Designing a nanobody against a cyclic nucleotide-binding domain protein

A surface that mixes nonpolar patches with charges of both signs is difficult to match, because a binder must cover the patches without leaving charged groups stripped of water and unpaired. The site considered here, on a cyclic nucleotide-binding domain-containing protein from Chloroflexota, poses this problem across helices, strands and loops. All structures and effects on binding described here are computed, not measured.

Target sequence: MTGNTLEELLRANPWFSALDEAQFDAMLAISSEASWPAGTIIFREGEPNKNVYLICEGHVALDIAVPMRGRVTILTLSDGDVFGWSAVLPVINIRTASARAIEDTQAIAFDGVGMQEACERNHELGFNVFRRLTNVVAARLAATRMQLLDMYATGSEGDD

Starting nanobody sequence: QVQLVESGGGLVQPGGSLRLSCAASGFTFSDYSMNWYRQVPGQGLEWVTSIDVKGKLRYADSVKGRFTVSRDNPKSTVSLQMNSLKPEDTGVYYCMAKLSYGTGIQHWGQGTQVTVSS

The two are predicted to dock like this:
Amino acid sequence: MTGNTLEELLRANPWFSALDEAQFDAMLAISSEASWPAGTIIFREGEPNKNVYLICEGHVALDIAVPMRGRVTILTLSDGDVFGWSAVLPVINIRTASARAIEDTQAIAFDGVGMQEACERNHELGFNVFRRLTNVVAARLAATRMQLLDMYATGSEGDD
Amino acid sequence: QVQLVESGGGLVQPGGSLRLSCAASGFTFSDYSMNWYRQVPGQGLEWVTSIDVKGKLRYADSVKGRFTVSRDNPKSTVSLQMNSLKPEDTGVYYCMAKLSYGTGIQHWGQGTQVTVSS
């Protein structure tokens, strides 16, 4: 890490600095430092969920394995982005994609079970956490819809 | 009200060049990282390149050295210069804006077709 404390790193992020002190303290209590050199596989598709990660500095690729194609990068994330969100959802207990550090990456890890419990104890925190998660899910759904529409729209775009 | 409109796609021979443009409206362009993705037939969306709010450039390995991304904040546009095009670059290219400090907000364009064929 850059020599800053976890508290200082979290307060530098606008989403965390907007939380009230009880909410902030709850998130800090379940946080720890994480870092990976470039090329590191942070977690693999199919592994048990554990942590949610906030990128402080770096670049992470989310990959899926595609038969006959190998690894395909479906999304990239950088400073301020969060990944590993499935660890907050109690009904999803495995990783749905692999995460790979494209460059040296520094992050804050939040224990997924701890986050679930913190949200149950503090419903305003829960609202804020799930509102952010909802935006991520909505964005992923939109991207999936685009893929589906394009798959059957082979050369039939009639704009020309 | 939010709109991203890609243009500049077309048919080009292998080794040729194209310049894609994406015009944005309805949001504060300078707060968003700008990204290009492509949909290659039979594959999911693939990330191609990004330019963040500080101007940091990132490229997928498959396009590094051949593609150049740039942004013009006063004009609310992002451009993709594609050189030395290969048949495997064929696909629909999408512009995507991601809020740098936000909660996962993304805006997608409707895409422009690039076909690399002799």

Residues are numbered sequentially along each chain, not by an antibody convention. The nanobody initially meets the target with its framework and two loops, CDR2 and CDR3. Every substitution is in the nanobody, and each mutant is made from and compared with the best design so far.

The first mutant, Ser50Thr, adds a methyl group to a CDR2 serine that has no steady contact with the target. It ranks worse. No reliable bound arrangement emerges, and the contacts offer no explanation.

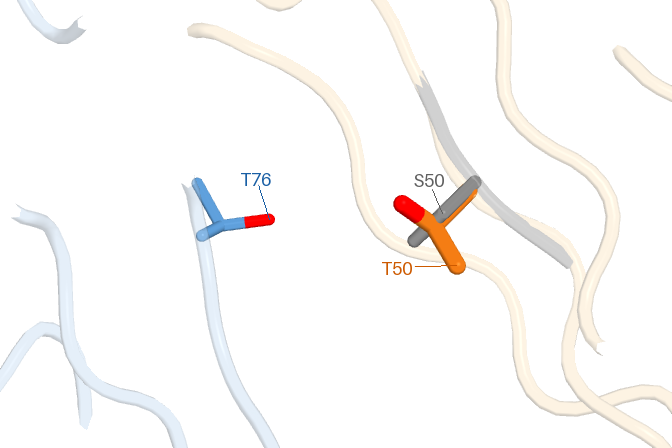
Ser50Thr overlaid on the earlier pose near target Thr76, with the old side chain in gray, the new one in orange and target residues in blue. Only one of the repeated predictions is pictured each time, with dashes for its possible hydrogen bonds; the description keeps to bonds found in a majority of the models.

Ser100His/Gly102Trp/Thr103Leu enlarges three CDR3 residues. Ser100 grazes target Asp79, Gly102 grazes Arg132, and Thr103 lies lightly against Arg132, Asn135 and Val136. The combination is predicted to be harmful. The complex cannot be placed with confidence, perhaps because the loop cannot accommodate so much added bulk.

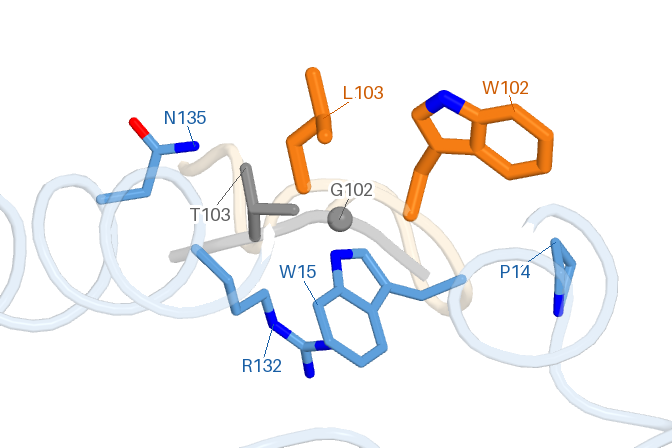
Thr103Leu and Gly102Trp with target Pro14, Trp15, Arg132 and Asn135.

In Arg58His/Tyr101Leu, the original CDR2 arginine hydrogen-bonds to target His59 and the Gly58 backbone and forms a salt bridge with Glu103, while Tyr101 rests on target Pro14. Predicted binding is essentially unchanged. His58 hydrogen-bonds to target His59 and Glu103 and lies against Ile102, Leu101 only brushes Pro14, and the nanobody's Ser50 gains a hydrogen bond to Thr76. The new contacts may offset those lost.

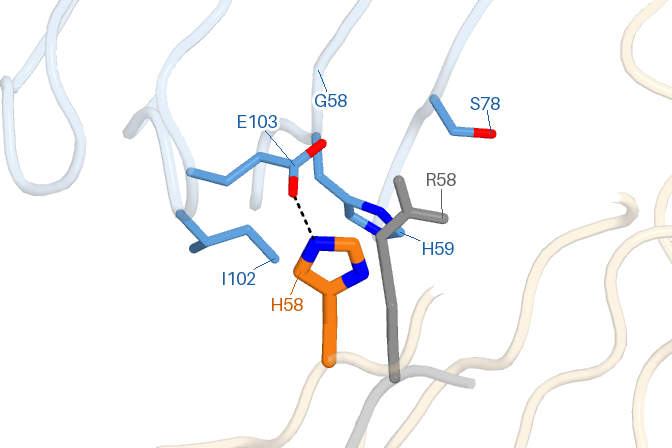
Arg58His with target Gly58, His59, Ile102 and Glu103.

Tyr101Thr/Gly104Ser shortens the residue on target Pro14 and adds a side chain where glycine skims Asn135, Val136 and Ala139. This mutant comes out behind in the prediction. With no dependable model of the complex, neither substitution can be singled out.

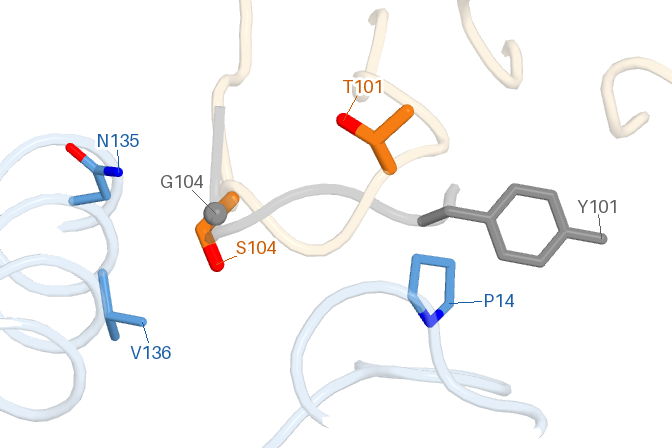
Gly104Ser and Tyr101Thr with target Pro14, Asn135 and Val136.

Lys56Arg/Ile105Pro alters a CDR2 lysine paired with target Glu103 and a CDR3 isoleucine just touching Asn135. The pair is predicted to weaken binding, and the nanobody's position becomes uncertain. Arginine preserves the charge, whereas proline restricts the backbone and removes its amide hydrogen, making it the likelier cause.

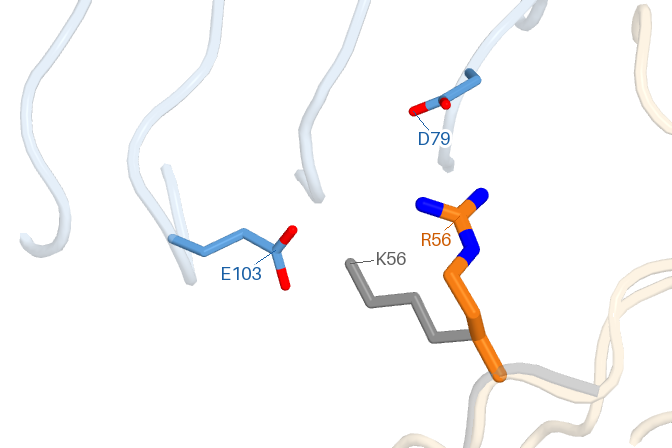
Lys56Arg overlaid on the earlier pose, with target Asp79 and Glu103.

Gly104Ala places a methyl group where glycine skims target Asn135, Val136 and Ala139. It is predicted to be harmless. Alanine settles against Asn135, suggesting that there is room for a side chain, although this one earns no advantage.

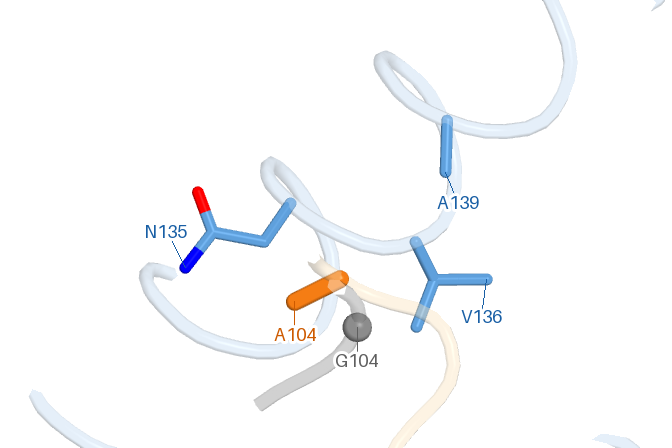
Gly104Ala with target Asn135, Val136 and Ala139.

Lys56Arg is next made alone, again replacing the partner of target Glu103. The mutant ranks about the same. Arginine forms salt bridges with target Glu57 and Asp79 instead, so this acidic region seems to accept either base. The result also points toward Ile105Pro as the problem in the earlier pair.

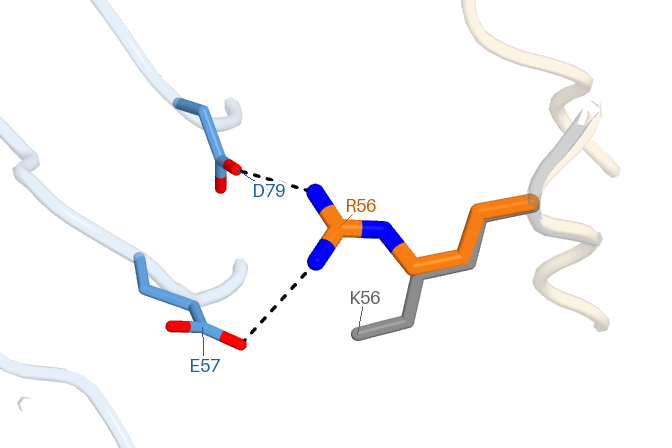
Lys56Arg with target Glu57 and Asp79, the old binder overlaid on the new pose.

Thr103Asp introduces a negative charge where threonine lightly touches target Arg132, Asn135 and Val136. Predicted binding is improved, and this becomes the best design so far. Asp103 hydrogen-bonds through its backbone to Asn135, and the backbone of framework Gly44 gains a hydrogen bond to target Asp150. No salt bridge to Arg132 appears, so the benefit may come from how the nanobody sits.

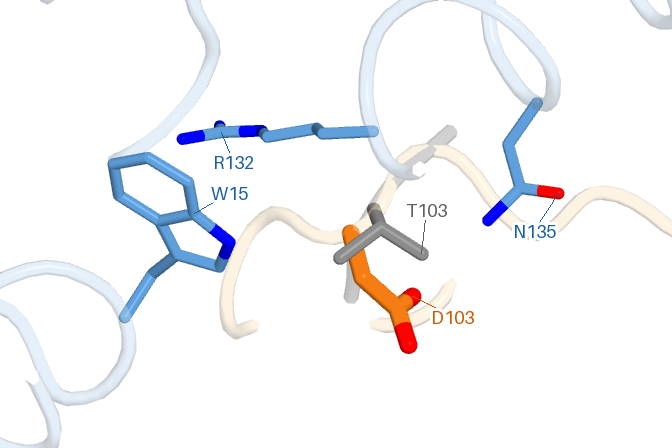
Thr103Asp with target Trp15, Arg132 and Asn135.

Arg58Leu/Asp103Arg/Gly104Asp rearranges several charges. At this stage Arg58 contacts target Gly58 and His59 and pairs with Asp79 and Glu103, Asp103 has its backbone bond to Asn135, and Gly104 skims the neighboring helix surface. The mutant ranks better, and all three substitutions are carried forward. Leu58 lies against His59, Arg103 has no steady partner, and Asp104 touches Val136 and forms a salt bridge with Arg132, despite sitting near the like charge of Asp81.

The framework contacts shift too. Gln43 and Glu46 engage target Arg69, and Trp47 bonds backbone to backbone with Thr73 while leaving His59. The backbone bonds from Gly44 and Leu45 to target Asp150 and Gln147 are lost. The Asp104 salt bridge is a plausible source of the gain, but its contribution is not isolated.

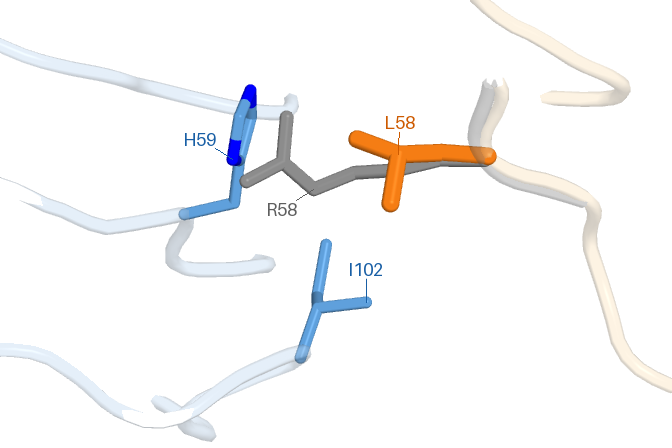
Arg58Leu with target His59 and Ile102, the old binder overlaid on the new pose.

Asp52Ser/Lys54Tyr/Tyr101Phe replaces a CDR2 aspartate hydrogen-bonded to target His59, a lysine paired with Asp79, and a tyrosine that rests on Pro14 and now bonds to the Ala12 backbone. Predicted binding is greatly reduced. Phe101 retains Pro14 but lacks the hydroxyl for Ala12, and neither Ser52 nor Tyr54 finds a steady partner. The nanobody's Lys98 gains a bond to the Thr76 backbone, which apparently cannot make up for the lost polar contacts.

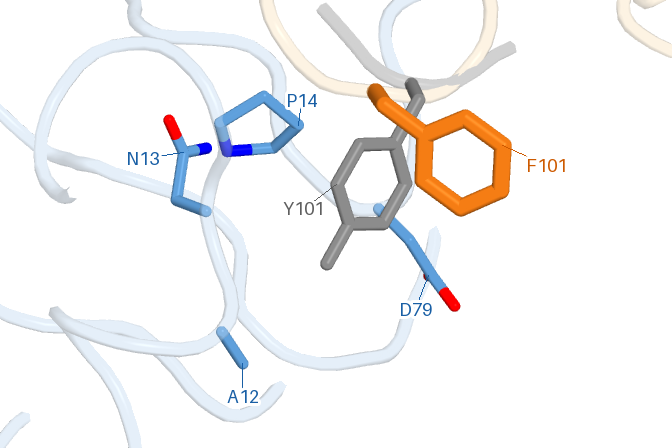
Tyr101Phe with target Ala12, Asn13, Pro14 and Asp79.

Tyr101Ile/Gly102Ala changes the same tyrosine and the adjacent glycine, whose backbone now hydrogen-bonds to target Arg132. It ranks worse. Ile101 makes no lasting contact, and Ala102 merely grazes Arg132. Either loss could contribute.

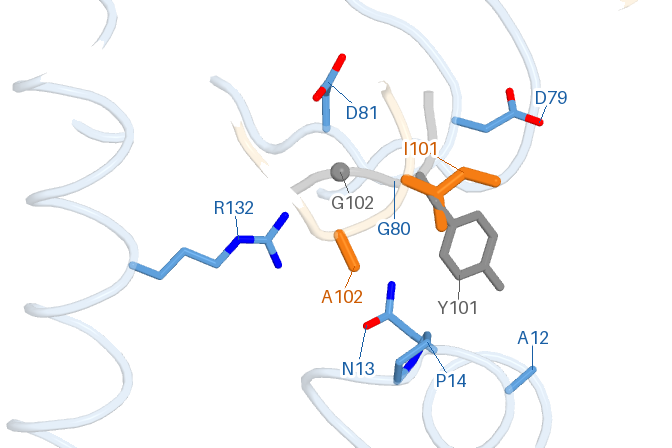
Tyr101Ile and Gly102Ala with target Ala12, Pro14 and Arg132.

Asp52Ser/Asp104Ser removes the carboxylates that engage target His59 and Arg132. The mutant falls far behind in the prediction. The serines only brush His59 and Val136, respectively. Any relief from repulsion by target Asp81 seems outweighed by losing the hydrogen bond and salt bridge.

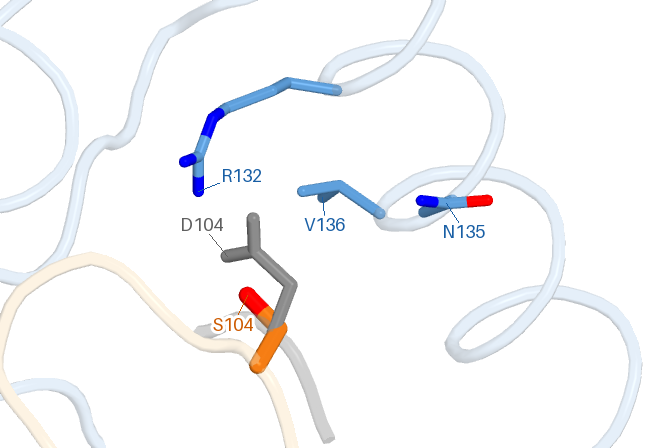
Asp104Ser with target Arg132, Asn135 and Val136.

Arg103Thr/Asp104Phe replaces the unpartnered arginine and the aspartate that meets target Arg132 and Val136. It is predicted to weaken binding severely. Thr103 grazes Asp81, and Phe104 covers Val136 but cannot form a salt bridge. The nanobody's Trp47 and Lys56 gain contacts with target Ile102 and Glu103, while Asp52 loses its bond to His59. Nonpolar bulk appears to be a poor exchange for the charge at position 104, though other changes accompany it.

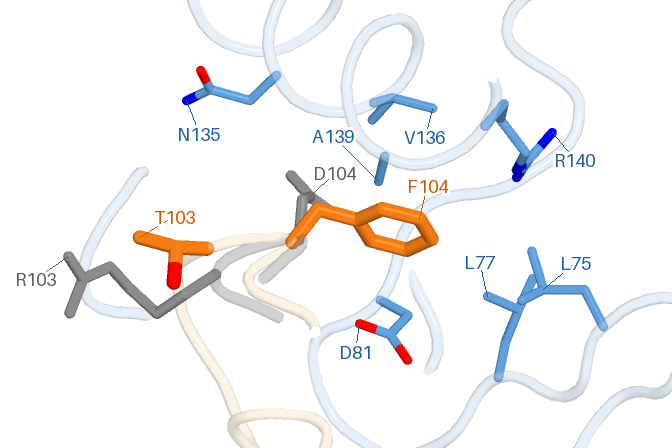
Asp104Phe and Arg103Thr with target Leu75, Asp81, Val136 and Arg140.

Gly102Asp alters only the glycine whose backbone bonds to target Arg132. The substitution is predicted to be harmful. Asp102 lies against Trp15 without pairing with Arg132, and the backbone bond disappears. Ser100 gains a hydrogen bond to target Asp81, but Asp52 again loses His59. The loop may depend on glycine's small size or flexibility here.

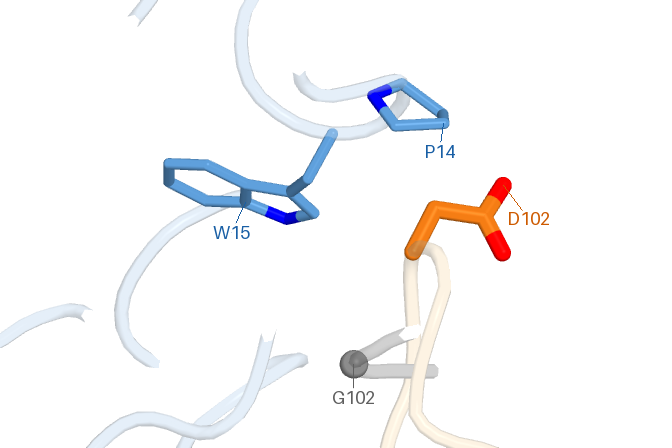
Gly102Asp with target Pro14 and Trp15, the old binder overlaid on the new pose.

Ser100Leu/Tyr101Gln/Gly102Phe replaces the serine grazing target Asp79, the tyrosine at Ala12 and Pro14, and the glycine bonded to Arg132. It ranks far worse. Phe102 keeps the backbone bond and lies against Pro14 and Trp15, but Leu100 only skims Ser78 and Asp79, and Gln101 has no steady partner. The bond from Asp52 to target His59 is also lost, suggesting that changes in CDR3 can unsettle CDR2.

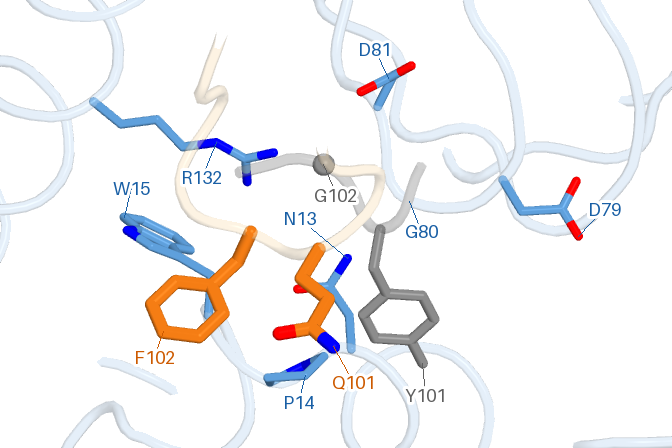
Gly102Phe and Tyr101Gln with target Pro14, Trp15 and Arg132.

Tyr101Asp/Gln106Glu puts acids in place of the tyrosine at target Ala12 and Pro14 and a CDR3 glutamine resting on Ala139. The mutant comes out ahead in the prediction and becomes the best design so far. Glu106 keeps Ala139 and adds a salt bridge with Arg140, while Asp101 just brushes Trp15. The nanobody's Ser100 bonds to Asp81, and Leu45 contacts Met146 and regains its backbone bond to Gln147. The new salt bridge is a likely contributor, although the substitutions are not tested separately. The tyrosine evidently can be spared in this setting.

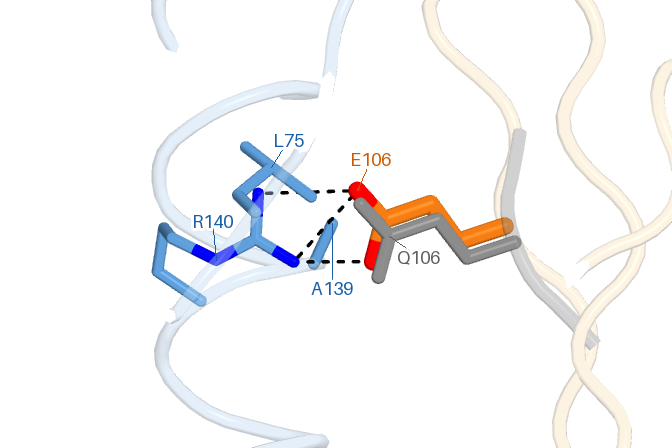
Gln106Glu with target Leu75, Ala139 and Arg140.

Asp101Arg/Arg103Ala reverses the charge beside target Trp15 and trims an arginine whose backbone now bonds to Asn135. Predicted binding is reduced. Arg101 forms a salt bridge with Asp79, but Ala103 only grazes Asp81 and Arg132 and lacks the bond to Asn135. Ser100 loses target Asp81, and Glu106 loses Ala139. The added salt bridge may come at the cost of the loop's overall fit.

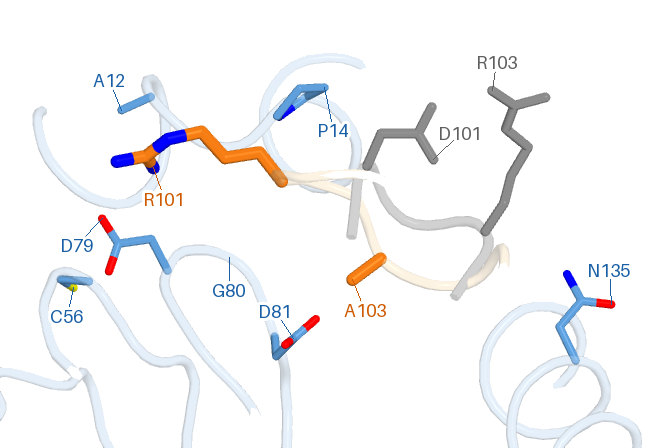
Asp101Arg and Arg103Ala with target Asp79, Asp81 and Asn135.

The best design overall is therefore the one obtained with Tyr101Asp/Gln106Glu. It differs from the start by Arg58Leu/Tyr101Asp/Thr103Arg/Gly104Asp/Gln106Glu, ranks far better, and has a confidently predicted interface.

Final nanobody sequence: QVQLVESGGGLVQPGGSLRLSCAASGFTFSDYSMNWYRQVPGQGLEWVTSIDVKGKLLYADSVKGRFTVSRDNPKSTVSLQMNSLKPEDTGVYYCMAKLSDGRDIEHWGQGTQVTVSS

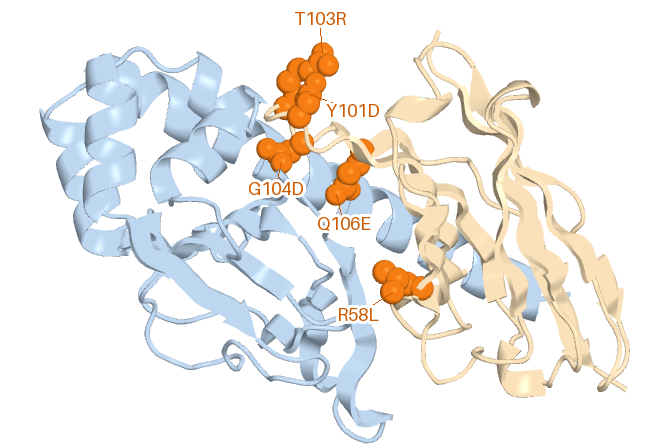
The final complex, with the target in pale blue, the binder in pale orange and side chains that differ from the start as orange spheres.

The predictions favor a binder that matches this target's charges region by region. In CDR3, acids at 104 and 106 meet target Arg132 and Arg140, Lys98 and Ser100 engage Asp81, and the backbone at 103 bonds to Asn135. In CDR2, bases at 54 and 56 meet target Asp79 and Glu103, Asp52 bonds to His59, and Ser50 bonds to Thr76. Position 58 needs no charge, since leucine serves against His59. The framework supplies much of the nonpolar contact: Tyr37 and Trp47 lie along target Thr73, Leu75 and Thr76, while Leu45, Tyr94 and Trp108 gather around Met146.

The predictions also favor keeping glycine at 102 and serine at 50. They argue against proline at 105, against combinations that remove Asp52 or Asp104, and against loading positions 100 to 103 with several bulky nonpolar side chains. Most of these preferences rest on combined substitutions, so they are best read as guidance on which contacts to preserve together.